Student: The target is a YlxR domain-containing protein from Candidatus Melainabacteria, and the binder is a nanobody.

Target sequence: MVKITRVHNTRNILINPPSTYFGRSSYICYNKECVQNVIKRKKLPKSLKTEISQEIIEQIKNLTGIK

Starting nanobody: QVQLQESGGGLVQAGGSLRLSCAASGRTSSILEMGWFRQAPGKEREFVAAIHTGGGGTNYADSVKGRFTISRDNAKNTVYLQMNSLKPEDTAVYYCAADVLLTEYESDVYWGQGTQVTVSS

Backbone model:
């Protein structure tokens, strides 16, 4: 799974962060359909309780092979 | 629902040692990782050390490598921070943190109340 973390007390979003970063996280399966559904339904802003930049969206797509 | 209780803080002279403990209770089977953070007055909370509950290893901040050791007692759901060669710069409130799985697809962090560590020169 891909781990998407909003770092505690920040708006910083990290993808598959090292253990040095704790925060609220969402987990997405490595599957084109799963990632497309999460993006289309805007599940990440709800889950992480913050806005998600297009730059982060593109990084998630690249990691999961959607181009 | 996880509760974290720190203990073992106190006053120690530079060069000395302390051992912090963090006991977890509640949904402890859902804990993915535990760690220690610290916050000095007027500064941001900073990472110190973390340990995976499933044997995925440990990680340390550069400032504490070689001096601090994080370990875990699986049977007691307790994490320890052995702090050696303490410096005045290590003076802070030390917080235990746990990354806890809430659902199959979400986790969040739970914090203890903190324990004061004071290192006198």

How does it sit?

Tutor: Numbering each chain sequentially, the nanobody's F37, A50, A97, V109 and E33 gather around target F22. E33 also hydrogen-bonds to target S19, while framework F47 and W111 meet target T20 and H8. In CDR3, Y105 and S107 pair backbone to backbone with target strand residues Y27 and S25. D99 forms a salt bridge with target K3, and E106 and D108 do so with target R24. All structures and effects here come from computation, not experiment.

Student: Does L32->P/G35->N/V109->Y increase binding, decrease it or leave it unchanged?

Tutor: Predicted binding decreases sharply, and no reliable pose emerges. CDR3's V109 lies against target H8, F22 and G23, where tyrosine may be too bulky. The CDR1 mutations, at positions that only graze the target, could instead distort the nanobody.

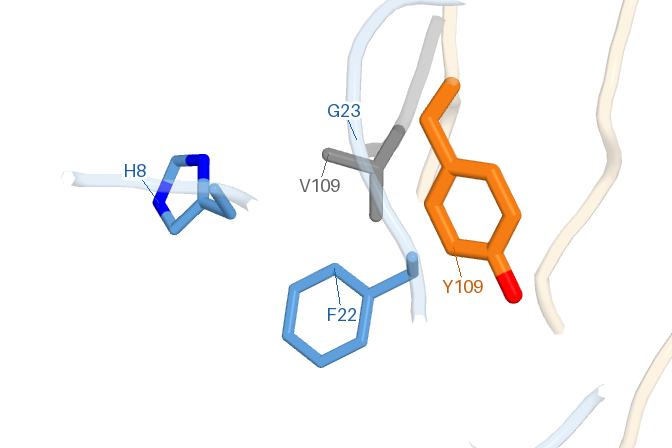
V109->Y beside target H8, F22 and G23, with the old side chain gray, the new one orange and target residues blue. These views use one predicted model apiece and draw its polar contacts as dashes; the text goes by what most predictions agree on, which may be fewer bonds.

Student: Which binds more strongly, M34->E/D99->K/L101->M/L102->I or the starting design?

Tutor: The starting design, by prediction. K99 reaches target F22 and the S19 backbone, but replaces the salt bridge to target K3 with neighbouring positive charges. Binder E33 also loses its hydrogen bond. Repulsion is a plausible cause, since the other mutated positions hardly meet the target.

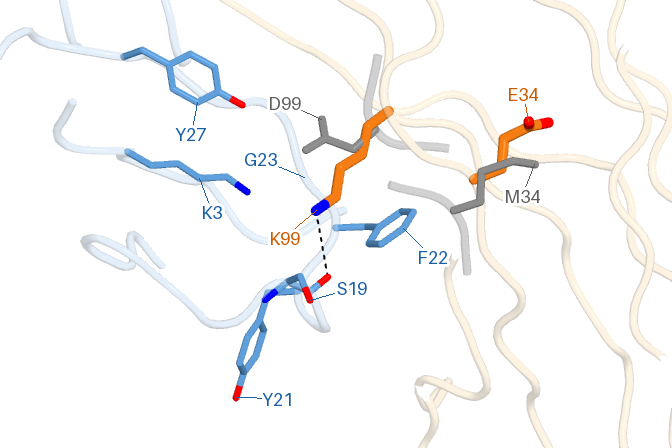
D99->K and M34->E with target K3, S19 and F22.

Student: Is complex formation favoured by G57->N/D108->Y/V109->S?

Tutor: It is strongly disfavoured in the model, which finds no dependable pose. G57 in CDR2 has no lasting contact, whereas D108 pairs with target R24 and V109 rests on target F22. This mutant cannot separate their effects.

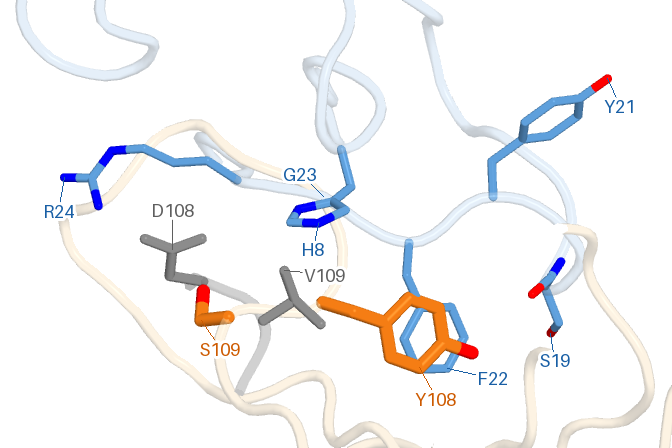
V109->S and D108->Y, overlaid on the earlier pose, with target H8, F22 and R24.

Student: How does D108->Y alone affect the thermodynamic favourability of binding?

Tutor: Computed favourability falls steeply, and the pose becomes uncertain. Aspartate both packs against target R24 and offsets its charge, while tyrosine is neutral and much larger. This mutation could by itself explain the previous result.

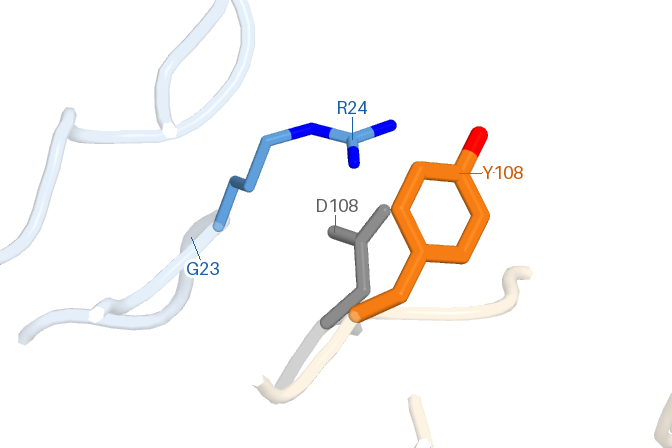
D108->Y near target G23 and R24.

Student: How would you classify the effect of E106->I on binding?

Tutor: As a predicted increase, making this the best design so far. This CDR3 position gives up its salt bridge to target R24 and hydrogen bond to target S47, packing against that helix residue instead. Binder D99 also gains contact with target F22. Perhaps the glutamate is costly to strip of water, and D108 already satisfies the arginine.

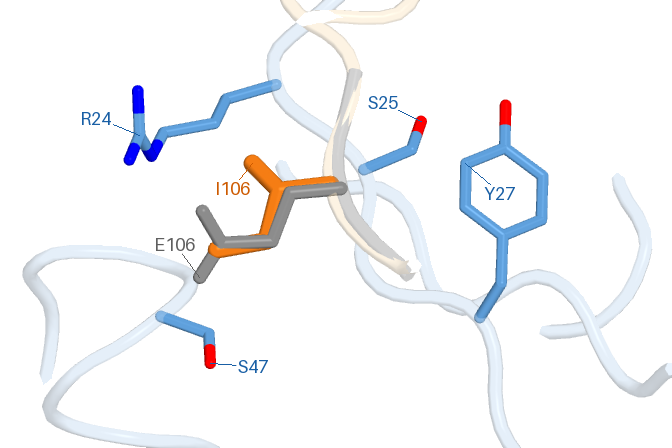
E106->I with target R24, Y27 and S47.

Student: How does H52->K/G57->S/I106->E/D108->Y rank against that design?

Tutor: The best design so far is predicted to bind far more strongly, and the mutant has no trustworthy pose. It replaces CDR2's H52, which hydrogen-bonds to target S19, and undoes I106, but D108->Y may suffice as an explanation. Restoring glutamate at 106 does not compensate.

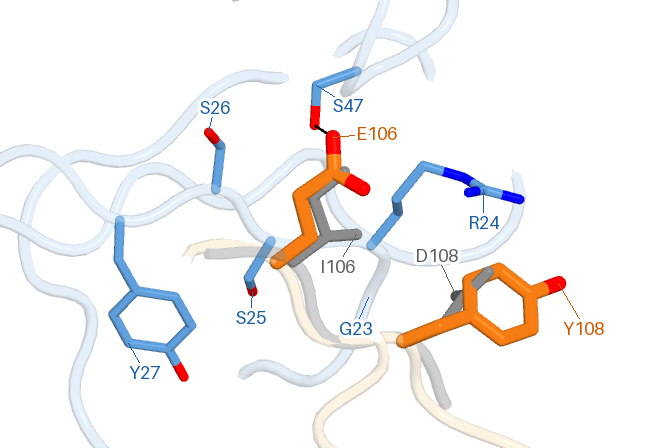
I106->E and D108->Y with target R24 and S47.

Student: Does A97->S favour or disfavour the complex?

Tutor: It disfavours the modelled complex. Serine at this CDR3 position still touches target F22, but binder D99 no longer does. A hydroxyl probably suits the space beside that nonpolar ring less well than alanine's plain methyl group.

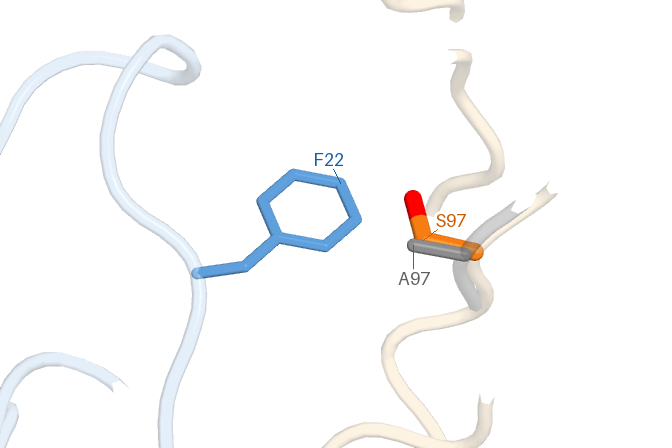
A97->S beside target F22.

Student: What does D108->P do to the favourability of binding?

Tutor: It drops greatly in the prediction, leaving no credible pose. Proline cannot form the salt bridge with target R24, and it may bend the backbone beside binder S107, which pairs with the target strand.

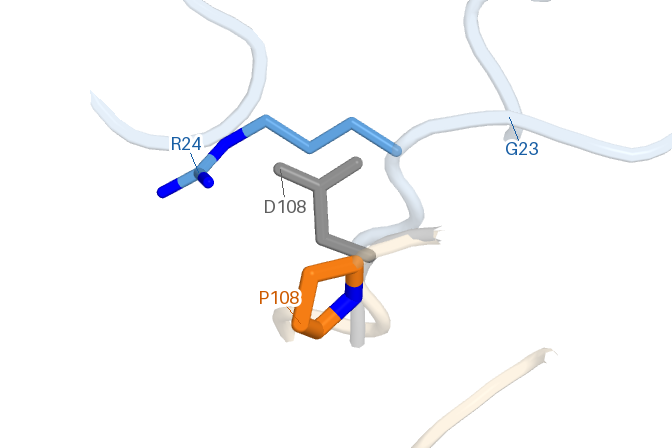
D108->P, overlaid on the earlier pose, with target G23 and R24.

Student: Does binding rise, fall or hold with L32->I/G35->A/V109->L?

Tutor: It is expected to fall. L109 keeps valine's partners, I32 still only brushes target Y27, and A35 now packs on target F22. However, binder A97 and D99 lose that ring, and the hydrogen bond to target S19 passes from binder E33 to N59. The added bulk may nudge F22 out of place.

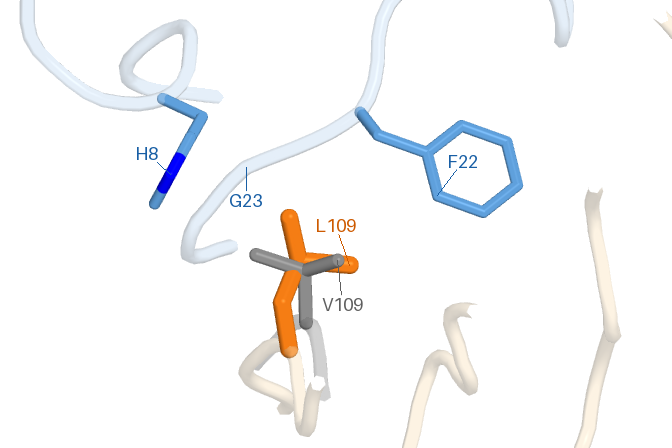
V109->L with target H8, F22 and G23.

Student: Which is stronger, E33->S/D108->E/V109->L or the best design so far?

Tutor: The best design so far, by a wide predicted margin, with no convincing pose for the mutant. Serine may be too short to replace E33 against target S19 and F22. E108 keeps the charge facing target R24 but lengthens the side chain, and L109 adds bulk. Any of these could contribute.

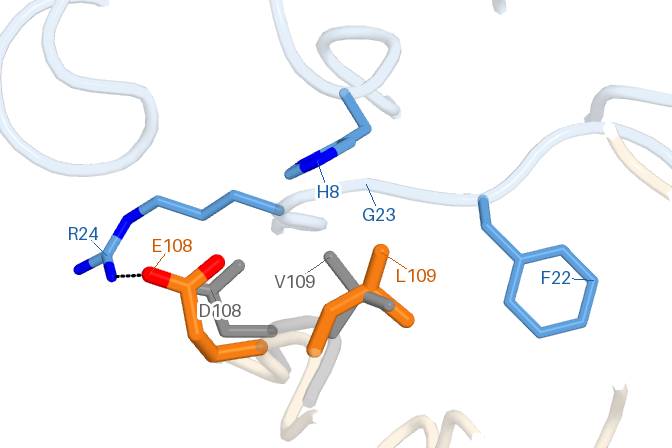
V109->L and D108->E with target H8, F22 and R24.

Student: Is the complex favoured with M34->V/T53->W/V109->S?

Tutor: Yes, according to the model, and this becomes the best design so far, retaining I106. S109 still packs against target F22 and G23, hydrogen-bonds to target H8, and pairs its backbone with G23. V34 in CDR1 hardly reaches F22, and W53 in CDR2 has no stable contact. Serine is the likeliest contributor, though no mutant isolates it.

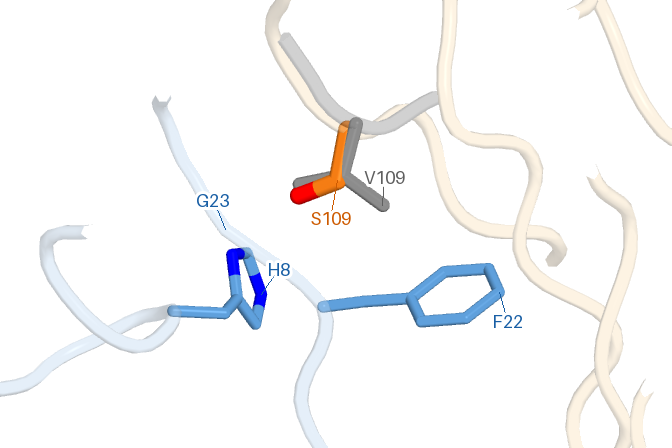
V109->S with target H8, F22 and G23.

Student: How does favourability respond to D99->L/I106->E/D108->T?

Tutor: It goes down in the calculation. L99 still touches target F22 but cannot pair with target K3, T108 only hydrogen-bonds to target R24, and E106 regains target S47 without its salt bridge. Binder E33 loses contacts too, and W111 replaces S109 against F22. The pose survives without aspartate at 108, but the lost charge pairs probably matter.

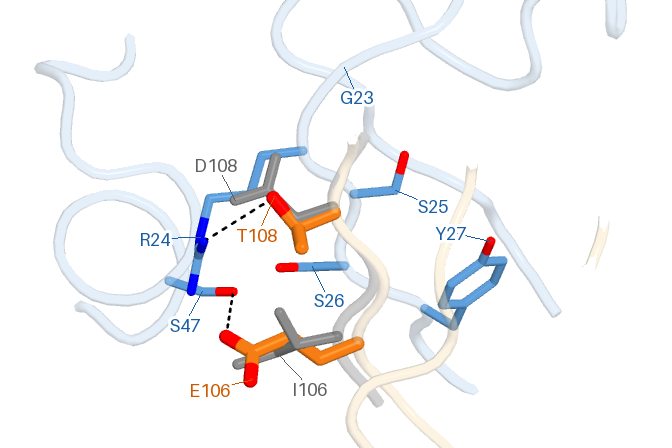
I106->E and D108->T with target R24 and S47.

Student: Is binding increased or decreased by V34->T/G55->S/I106->E/D108->Y?

Tutor: Greatly decreased, the model suggests, with no settled pose. V34 and CDR2's G55 have little or no target contact. The packing of I106 on target S47 is surrendered, and tyrosine facing target R24 is again the main suspect.

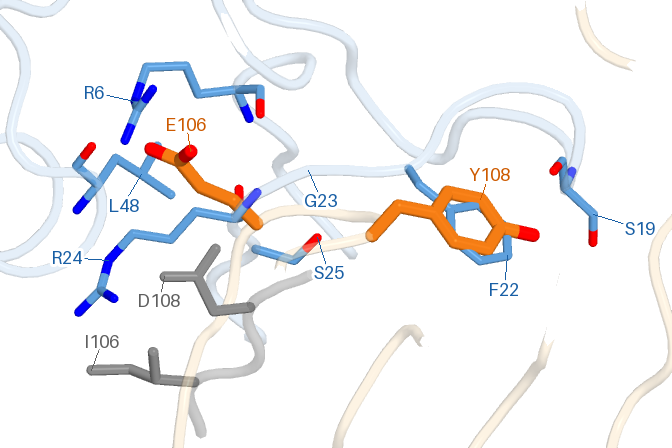
I106->E and D108->Y, overlaid on the earlier pose, with target G23, R24 and S25.

Student: Where does L32->T/S107->T/S109->G rank against the best design so far?

Tutor: Far below it in predicted binding, and its placement is unreliable. S107 hydrogen-bonds to target Y27 while pairing with target S25, so threonine's extra methyl may crowd it. Glycine removes the hydroxyl serving target H8 and may loosen the loop. L32 is peripheral, though its share is unknown.

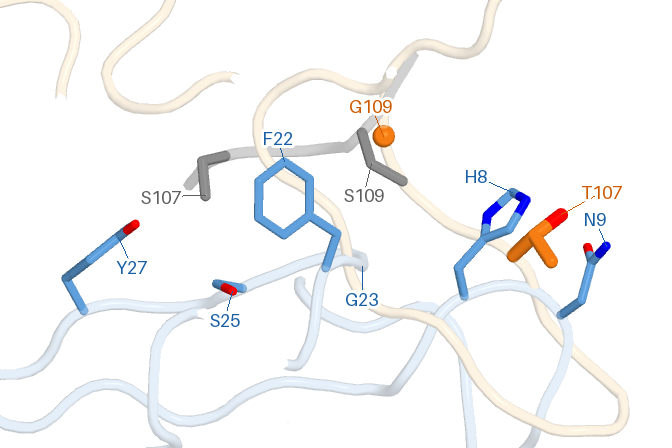
S107->T and S109->G, overlaid on the earlier pose, with target H8, S25 and Y27.

Student: Does S29->L/H52->K/N59->A/Y105->R favour complex formation or disfavour it?

Tutor: It favours it in the prediction, so all four mutations join the best design so far. R105 keeps the backbone bond to target Y27 but loses tyrosine's packing on target M1. K52 and A59 in CDR2 only skim target S19, and L29 in CDR1 makes no consistent contact. The contacts do not explain the gain.

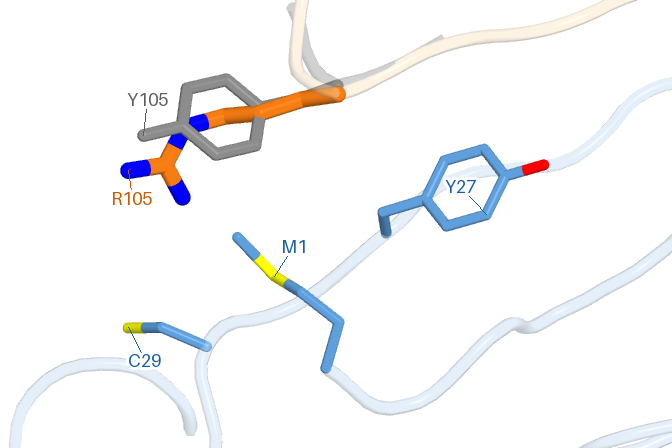
Y105->R with target M1, Y27 and C29.

Student: What happens to favourability with E33->D/D99->N/S107->D/S109->N?

Tutor: The computed value plunges, and no pose is well supported. D33 shortens the reach to target S19, N99 removes the charge facing target K3, and both serines along the target strand grow larger. Their individual effects cannot be told apart.

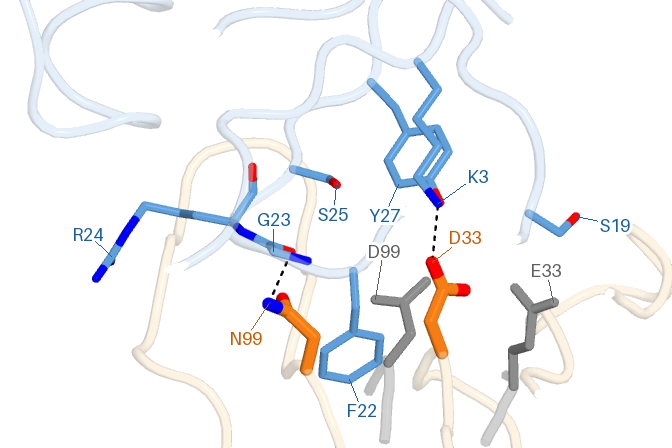
D99->N and E33->D with target K3, S19 and F22.

Student: Which design comes out best overall?

Tutor: The one carrying S29->L/M34->V/H52->K/T53->W/N59->A/Y105->R/E106->I/V109->S. It is predicted to bind far better than the start, with a confidently modelled interface.

Final nanobody: QVQLQESGGGLVQAGGSLRLSCAASGRTLSILEVGWFRQAPGKEREFVAAIKWGGGGTAYADSVKGRFTISRDNAKNTVYLQMNSLKPEDTAVYYCAADVLLTERISDSYWGQGTQVTVSS

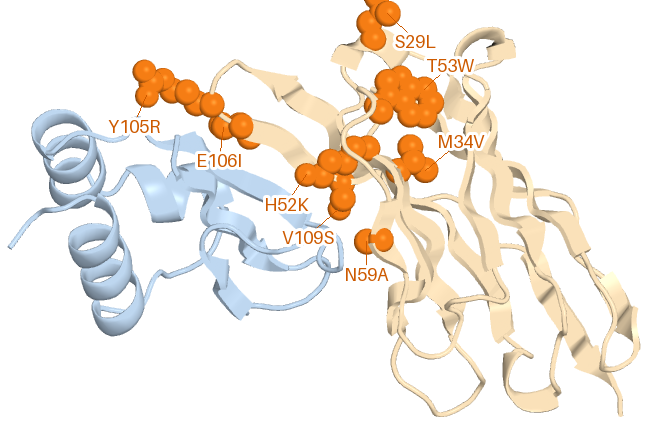
The final complex, with the target pale blue, the binder pale orange and side chains differing from the start as orange spheres.

Student: What does this target want from a binder?

Tutor: The predictions favour a snug pocket for target F22, lined by the nanobody's F37 and small, nonpolar A50 and A97, with E33 reaching target S19. Framework F47 and W111 cover target T20 and H8. They favour CDR3 running along the target strand, with backbone bonds from 105, 107 and 109, and serines at 107 and 109 bonding to target Y27 and H8. Aspartates at 99 and 108 suit target K3 and R24, while isoleucine at 106 suits target S47 better than glutamate does.

The clearest things to avoid are tyrosine or proline at 108 and serine at 97. Positive charge at 99 and extra bulk at 35, 107 or 109 also look unfavourable, though that evidence comes only from combined mutations.